# A nanobody at the pocket of FK506-binding protein 2

A tryptophan, surrounded by other aromatic rings, marked the hydrophobic pocket at the center of this site. The target was FK506-binding protein 2 from Yarrowia lipolytica, and the binder was a nanobody.

The target sequence: TEEKLAKLQIGILKKISPEECTQKARKGDTVSVHYTGKLEDGTVFDSSVERGQPIQFPLGTGRVIPGWDQGILGMCVGEKRKLTIPPHLAYGKQGAGRVIPPDSTLIFTTELVSIDNDGDRDEL

The starting nanobody: EVQLVESGGGVVQPGGSLRLSCAASGFTIKGYPLYWYRQAAGIERELIASISINGVTDYADSVKGRFTISRDNSENTMYLQMNSLRAEDTGLYYCVKVQVYLTPGGRTPVYEHWGQGTLVTVSS

This is the structural model for those sequences.
Amino acid sequence: TEEKLAKLQIGILKKISPEECTQKARKGDTVSVHYTGKLEDGTVFDSSVERGQPIQFPLGTGRVIPGWDQGILGMCVGEKRKLTIPPHLAYGKQGAGRVIPPDSTLIFTTELVSIDNDGDRDEL
Amino acid sequence: EVQLVESGGGVVQPGGSLRLSCAASGFTIKGYPLYWYRQAAGIERELIASISINGVTDYADSVKGRFTISRDNSENTMYLQMNSLRAEDTGLYYCVKVQVYLTPGGRTPVYEHWGQGTLVTVSS
């Protein structure tokens, strides 16, 4: 329905206990994330897991689709989430080439592999 | 140094069969959707077959039932089996690797890497 597709839905697939979760992903953190992305019909259009290399990006800065910036915030390292992302938080009415049709809801399985801050954000 | 090299084209009589290969180097095909396009003289390139990361296939109506796309991840090669060939199948056949980026702002979300093509001629 239109209302179900209006907002990001977040499911927890693997929970990390409070004792194990010493650090949660925050805006501005550089994070490494494994993911598998699929359309509602089950077509897998992208997978870092199949490539064997997580994606690394600065969280909450607009470097990824908005559904990811919202859906990964607060993850513990090792946590897995299912993100059901409505089109306006993904690729909208344009879609993405022939791979993602217009107005597609996207379903991601995500895992926070690491938070890659080595001290201050200005240092690497 | 991503490269896609098509082979297997040639001259064939109507009703005949050919198997095209697309050998990839510089990346592993396992993590990407792959496509076959063809281009007849004076016509724009036509998408004729696609295969998703998880093996979901799709075909243009003009080739359904006659062409079969497949991938062999262990050989890093994609194939197109072409049966019941017709004169209108004559053209230059390209394999294409497609990468979807999760970066919507200001960037094209899809990159395509194209091979150089292999010529198929169906002579009557």
């Amino acid at each position: 329905t239109e209302e179900k597709l209006a907002k990001l839905q977040i499911g927890i697939l693997k929970k990390i206990s409070p004792e194990e979760c010493t650090q949660k992903a925050r805006k501005g953190d550089t994070v490494s994330v494994h993911y598998t992305g699929k359309l509602e019909d089950g077509t897998v259009f992208d997978s870092s897991v199949e490539r064997g290399q997580p994606i690394q990006f600065p969280l909450g800065t607009g470097r990824v689709i908005p559904g990811w910036d919202q859906g990964i915030l607060g993850m513990c390292v090792g946590e897995k989430r299912k993100l059901t992302i409505p089109p306006h938080l993904a690729y909208g009415k344009q879609g993405a080439g022939r791979v993602i049709p217009p107005d597609s809801t996207l379903i991601f399985t995500t895992e926070l592999v690491s938070i890659d801050n080595d001290g201050d954000r200005d240092e690497l | 140094e991503v490269q896609l090299v098509e082979s297997g084209g040639g001259v064939v009589q109507p009703g005949g069969s050919l198997r095209l290969s697309c050998a990839a180097s510089g990346f592993t095909i396992k993590g990407y959707p792959l496509y076959w396009y063809r281009q007849a003289a004076g016509i724009e390139r036509e998408l004729i077959a696609s295969i998703s990361i998880n093996g979901v296939t799709d075909y243009a109506d003009s080739v359904k039932g006659r062409f079969t796309i497949s991938r062999d991840n262990s050989e890093n090669t994609m194939y197109l089996q072409m049966n019941s060939l017709r004169a209108e199948d004559t053209g230059l056949y390209y394999c294409v690797k497609v990468q979807v980026y999760l970066t919507p702002g200001g960037r094209t979300p899809v990159y395509e890497h194209w091979g150089q093509g292999t010529l198929v001629t169906v002579s009557s």

Every structure and outcome here was computed, not measured. Numbering ran sequentially along each chain, without an antibody scheme. Each variant was built on, and compared with, the best design so far, which I'll call the baseline.

At the outset, the binder's CDR3 loop placed L102 against target Y35, V64, W68 and F108. CDR2 lay along target V44, and CDR1 met target E50 and R51.

## CDR1 and the charged helix

Predicted binding after G31N, P33F and V98G was far weaker. In CDR1, G31 had only grazed the target around E50, and P33 had brushed target F45, while CDR3's V98 rested on target V99. The variant could not be placed reliably, so there were no new contacts to explain the loss.

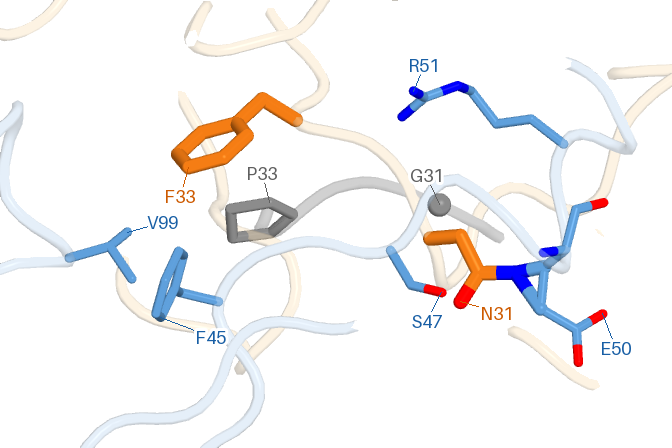
G31N and P33F near target F45, S47, E50 and R51, with old side chains gray, new ones orange and target residues blue. In every panel, a dashed line is a polar contact in that particular model; some don't hold up in repeat predictions, and the text doesn't count them.

If I had to sum up the prediction for K30R in a word, it'd be neutral. This CDR1 lysine had formed a salt bridge with target E50; arginine kept the contact without the bridge. That suggested the ion pair mattered little, though small shifts elsewhere may have compensated. The lysine stayed.

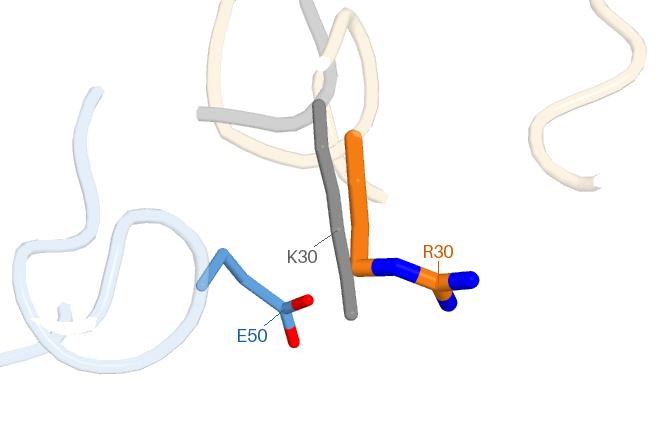
K30R beside target E50.

K30Y, Y32W and V98Y likely made the nanobody a far looser binder. The original residues had met target E50, R51 and V99, respectively. With three larger aromatics, no trustworthy complex emerged. Crowding was plausible, but no single substitution could be blamed.

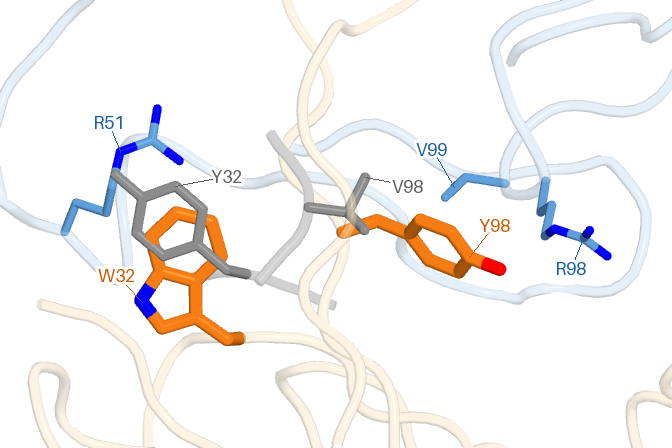
V98Y and Y32W with target R51, R98 and V99.

## The CDR2 edge and the CDR3 tip

Next came V56R in CDR2, and binding rose, per the model. Valine had hardly reached target T43. Arginine lay against target G42 and T43 and hydrogen-bonded to the backbone of D41, so its length and polar tip probably suited this loop. This became the baseline.

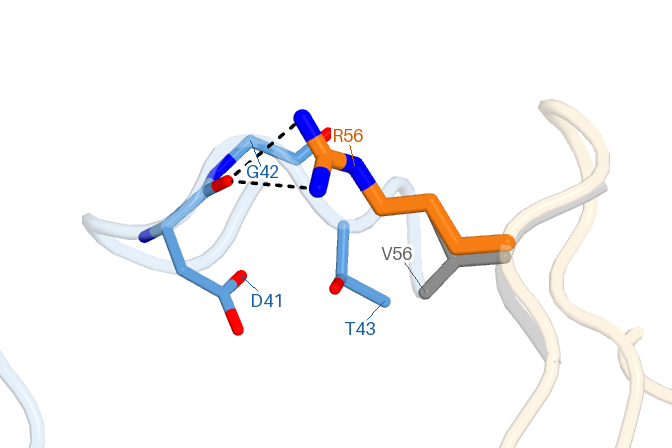
V56R alongside target D41, G42 and T43.

With I53F, Y101S and L102T, the modelled interaction was severely undermined. CDR2's I53 had lain along target V44, Y101's backbone had bonded to target Y91, and L102 had filled the pocket. No dependable pose remained. A smaller, polar threonine would suit that oily cavity poorly, although its effect was not isolated.

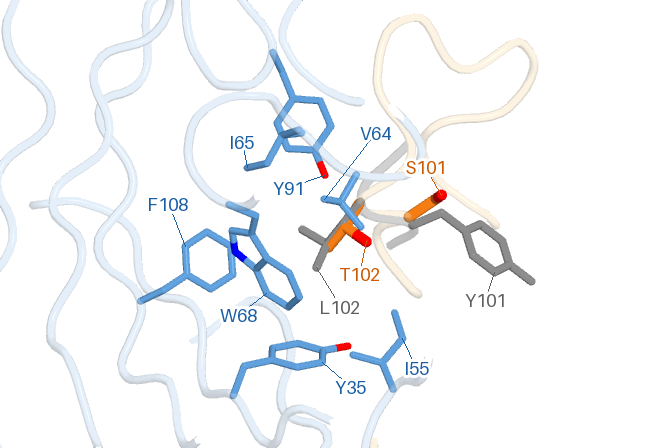
L102T and Y101S among target Y35, I65, W68, Y91 and F108.

Computed binding after Y101W, T103S and P104Q, all in CDR3, was about the same, and the baseline stood. W101 preserved the bond to target Y91, which ran through the binder's backbone. S103 remained peripheral, while position 104 traded target G62 and R63 for I65, keeping V64.

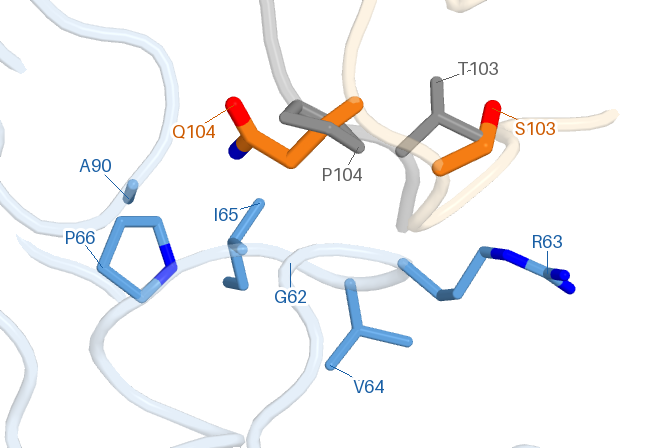
P104Q and T103S near target G62, R63, V64 and I65.

In a word, the prediction for S52Y was better. This CDR2 serine had only skimmed target T43 and V44, whereas tyrosine settled against T43. The ring presumably covered surface that serine was too small to reach. Y52 was carried forward.

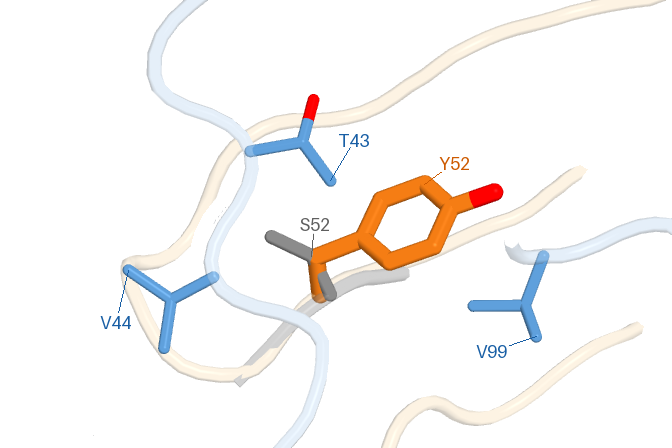
S52Y with target T43, V44 and V99.

Y35F in CDR1, with T103L and P104L, likely left the binder neither tighter nor looser. Binder position 35 still only brushed target R98 and V99. L103 reached target I55 and F57, and L104 added a backbone bond to target R63. Lost hydrogen bonds to target R98 and Y91 may have offset these gains, and nothing was kept.

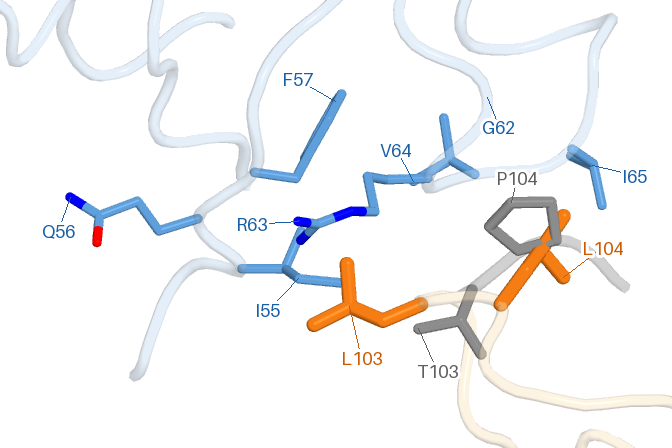
P104L and T103L near target I55, F57, R63 and V64, with the old binder laid onto the new pose.

Then came Y101N, P104L and P109K; binding held steady, per the model. N101 retained the backbone bond to target Y91, and L104 again bonded to target R63. K109 exchanged proline's packing against target Y91 for a bond to the target's G95 backbone. Polar links to target R98 and D41 disappeared, and the baseline remained.

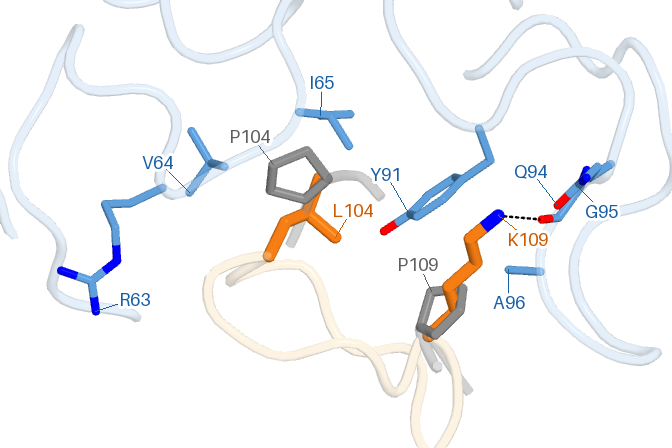
P104L and P109K with target R63, V64, Y91, G95 and A96.

Under I53V, the predicted interaction was essentially undisturbed. The shorter side chain lost target S47 and E50 but kept V44, F45, D46 and the backbone bond to V44. CDR1 gained hydrogen bonds to target S47 and R51, perhaps making up the difference. Isoleucine stayed.

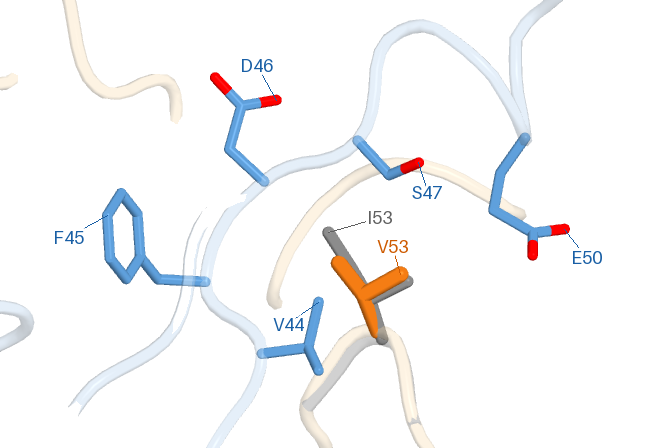
I53V beside target V44, F45, D46, S47 and E50.

Predicted binding after R56V, T103V and G105P was slightly stronger. Restoring V56 surrendered arginine's contacts, by then a salt bridge to target D41 and a hydrogen bond to target T43. However, two barely engaged CDR3 positions now met target Y91, V103 through its backbone and P105 through packing. Proline may also have stiffened the loop. All three entered the baseline, their separate contributions unknown.

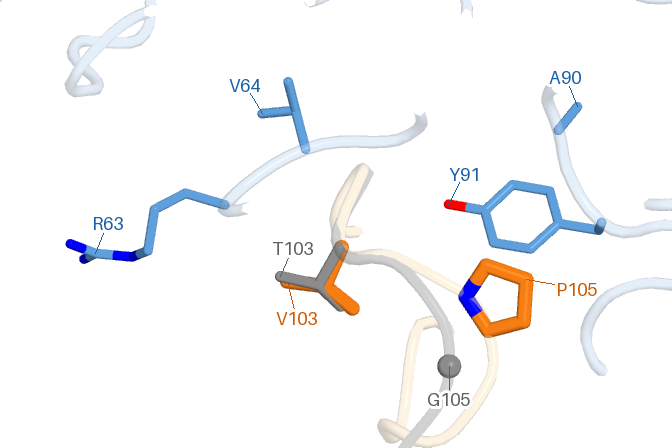
T103V and G105P near target R63, V64, A90 and Y91.

My word for the computed effect of V56T would be neutral. Threonine, similar to valine in shape, made the same glancing approach to target G42 and T43. Its hydroxyl found no steady partner on the target, and valine was retained.

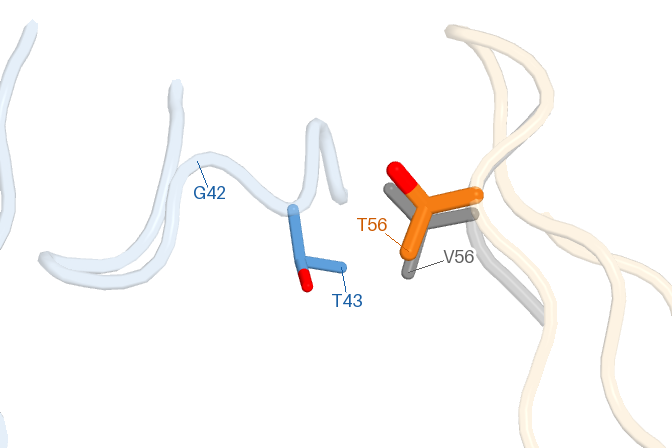
V56T next to target G42 and T43.

## The pocket and its flanking loops

Y52S, P109S and Y111S likely made a looser binder. S52 gave up the packing against target T43. In CDR3, S109 kept target Y91 but lost A96, and position 111 had no lasting contact either way. The decline fitted the earlier benefit of Y52 alone, though the other serines could have contributed.

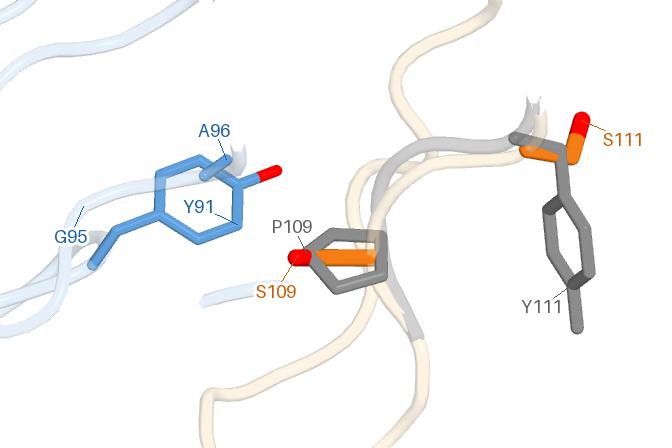
P109S and Y111S with target Y91, G95 and A96.

G31R, N54L and P104M followed, and binding dropped sharply, per the model. G31 had sat lightly by target E50, P104 against target R63 and V64, and CDR2's N54 had hydrogen-bonded to the target backbone at G42 and V44. Leucine's side chain cannot make such bonds, but without a credible pose that explanation remained a guess.

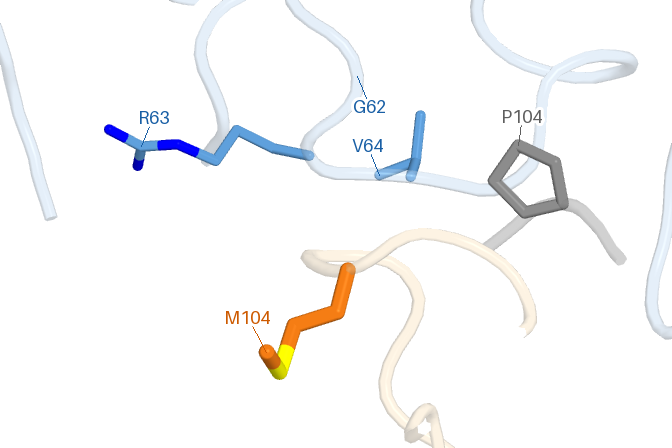
P104M near target G62, R63 and V64, with the old binder superimposed on the new pose.

Owing to G31H, Y35F and V110Y, the modelled interaction was slightly undermined. H31 gained contact with target E50 and R51, and F35 with target R98 and V99. In CDR3, Y110 kept valine's packing and bonded to the target's R98 backbone. Possibly outweighing this, binder Y37 lost its bond to target R98, and I53 withdrew from target S47 and E50.

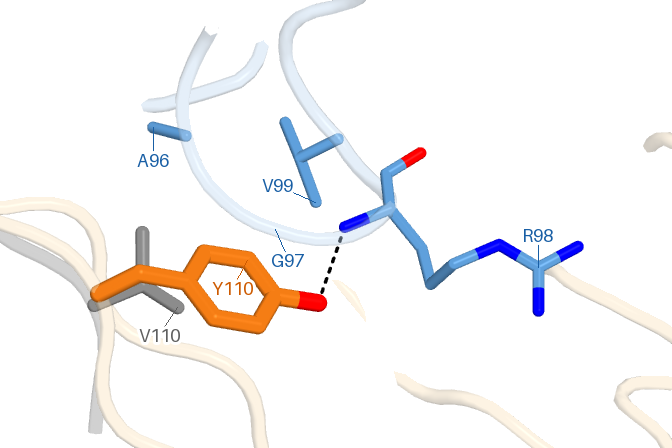
V110Y beside target A96, G97, R98 and V99.

Expected binding after V98M was far weaker. Methionine still touched target V99 and even added R98. Yet binder V100 left target F45 and D46, and V103 lost its bond to target Y91. I inferred that a longer side chain at the base of CDR3 had disturbed the loop's seating.

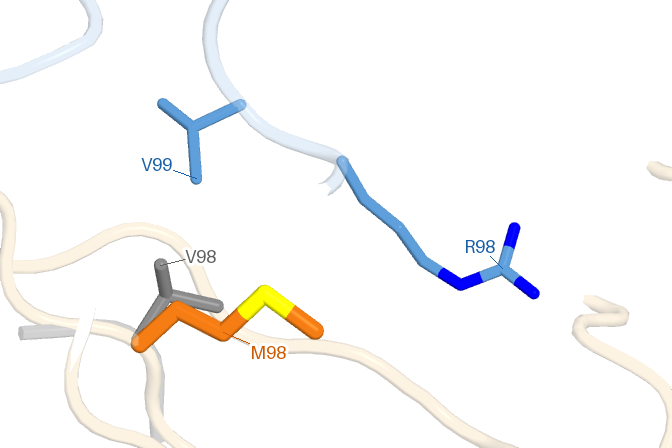
V98M with target R98 and V99.

Summed up in a word, the prediction for V110N was worse, and by a wide margin. Valine had nestled against target A96, G97 and V99, whereas asparagine held no consistent contact. That largely nonpolar patch probably offered an amide little in return for shedding water.

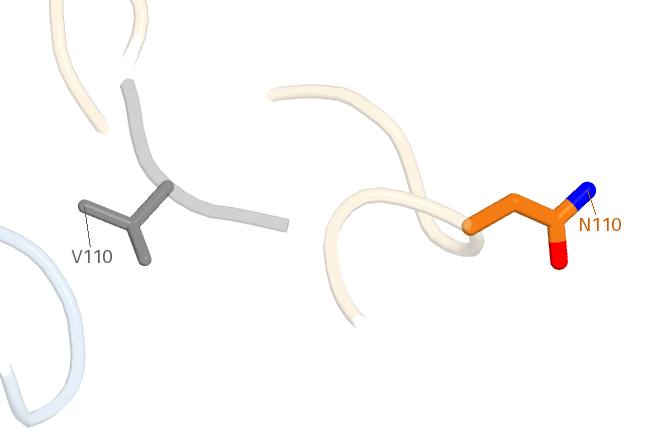
V110N with the old binder laid onto the new pose and no target residue near enough to draw.

G31K, L102Y and V110Y likely produced a far looser binder. K31 reached target E50 and R51, and Y102 kept leucine's pocket contacts while adding target F45 and a hydrogen bond to D46. But Y110 lost target V99, and the bonds from binder I53 to target V44 and binder Y37 to target R98 vanished. Fitting a bigger ring into the pocket may have strained the rim, though this was not tested alone.

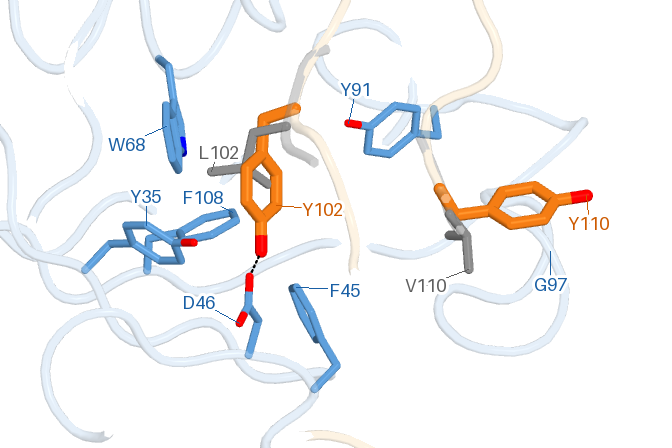
L102Y and V110Y among target Y35, F45, D46, W68, G97 and F108.

With V56I, V103L and P105I, binding fell, per the model. I56 gained packing against target T43, and L103 and I105 preserved their predecessors' contacts with target Y91. The losses lay elsewhere, including binder V100 on target F45 and binder Y101's bond to target Y91. A change in loop shape was one possible cause.

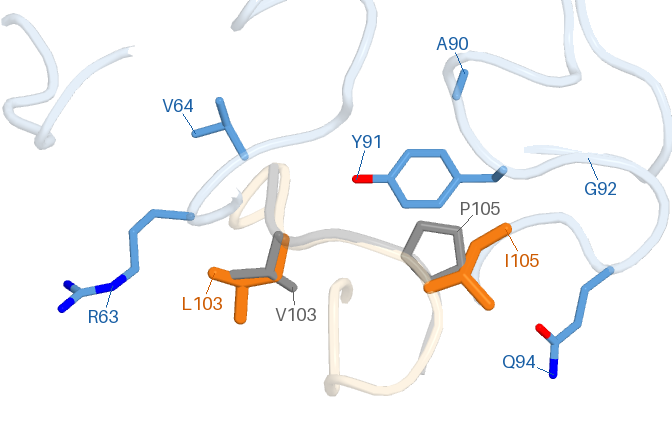
V103L and P105I near target R63, V64, A90 and Y91.

## The whole interface

The best design came from the R56V, T103V and G105P variant, and it was predicted to bind far better than the start. Because position 56 had returned to valine, its net substitutions were S52Y, T103V and G105P.

Its sequence: EVQLVESGGGVVQPGGSLRLSCAASGFTIKGYPLYWYRQAAGIERELIASIYINGVTDYADSVKGRFTISRDNSENTMYLQMNSLRAEDTGLYYCVKVQVYLVPPGRTPVYEHWGQGTLVTVSS

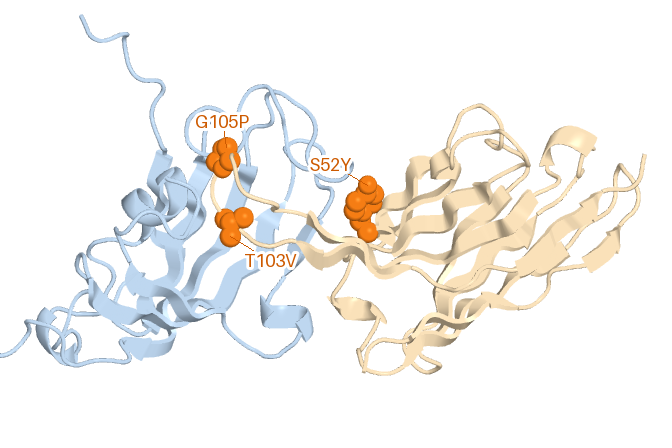
The final complex, with the target pale blue, the binder pale orange, and the S52Y, T103V and G105P side chains as orange spheres.

So what did this target want? At the center, the predictions favored keeping leucine at binder position 102, against target Y35, W68 and F108, with its backbone bonded to target I65. Beside target Y91, they favored V103 and P105 together. Along the target's G42 to V44 stretch, they favored an aromatic at 52, a branched hydrophobic residue at 53 and the hydrogen-bonding N54, although the evidence for 54, like that for 102, came only from combined substitutions.

The clearest warnings concerned the target loop from A96 to V99, where the predictions favored compact valines at binder 98 and 110 over a longer methionine at the first or a polar asparagine at the second. Binder positions 30, 56, 101 and 104 tolerated some variety, while every variant that enlarged G31 fared worse, always alongside other changes. Above all, the predictions argued against adding bulk that gained local contacts at the expense of the seating of CDR2 and CDR3.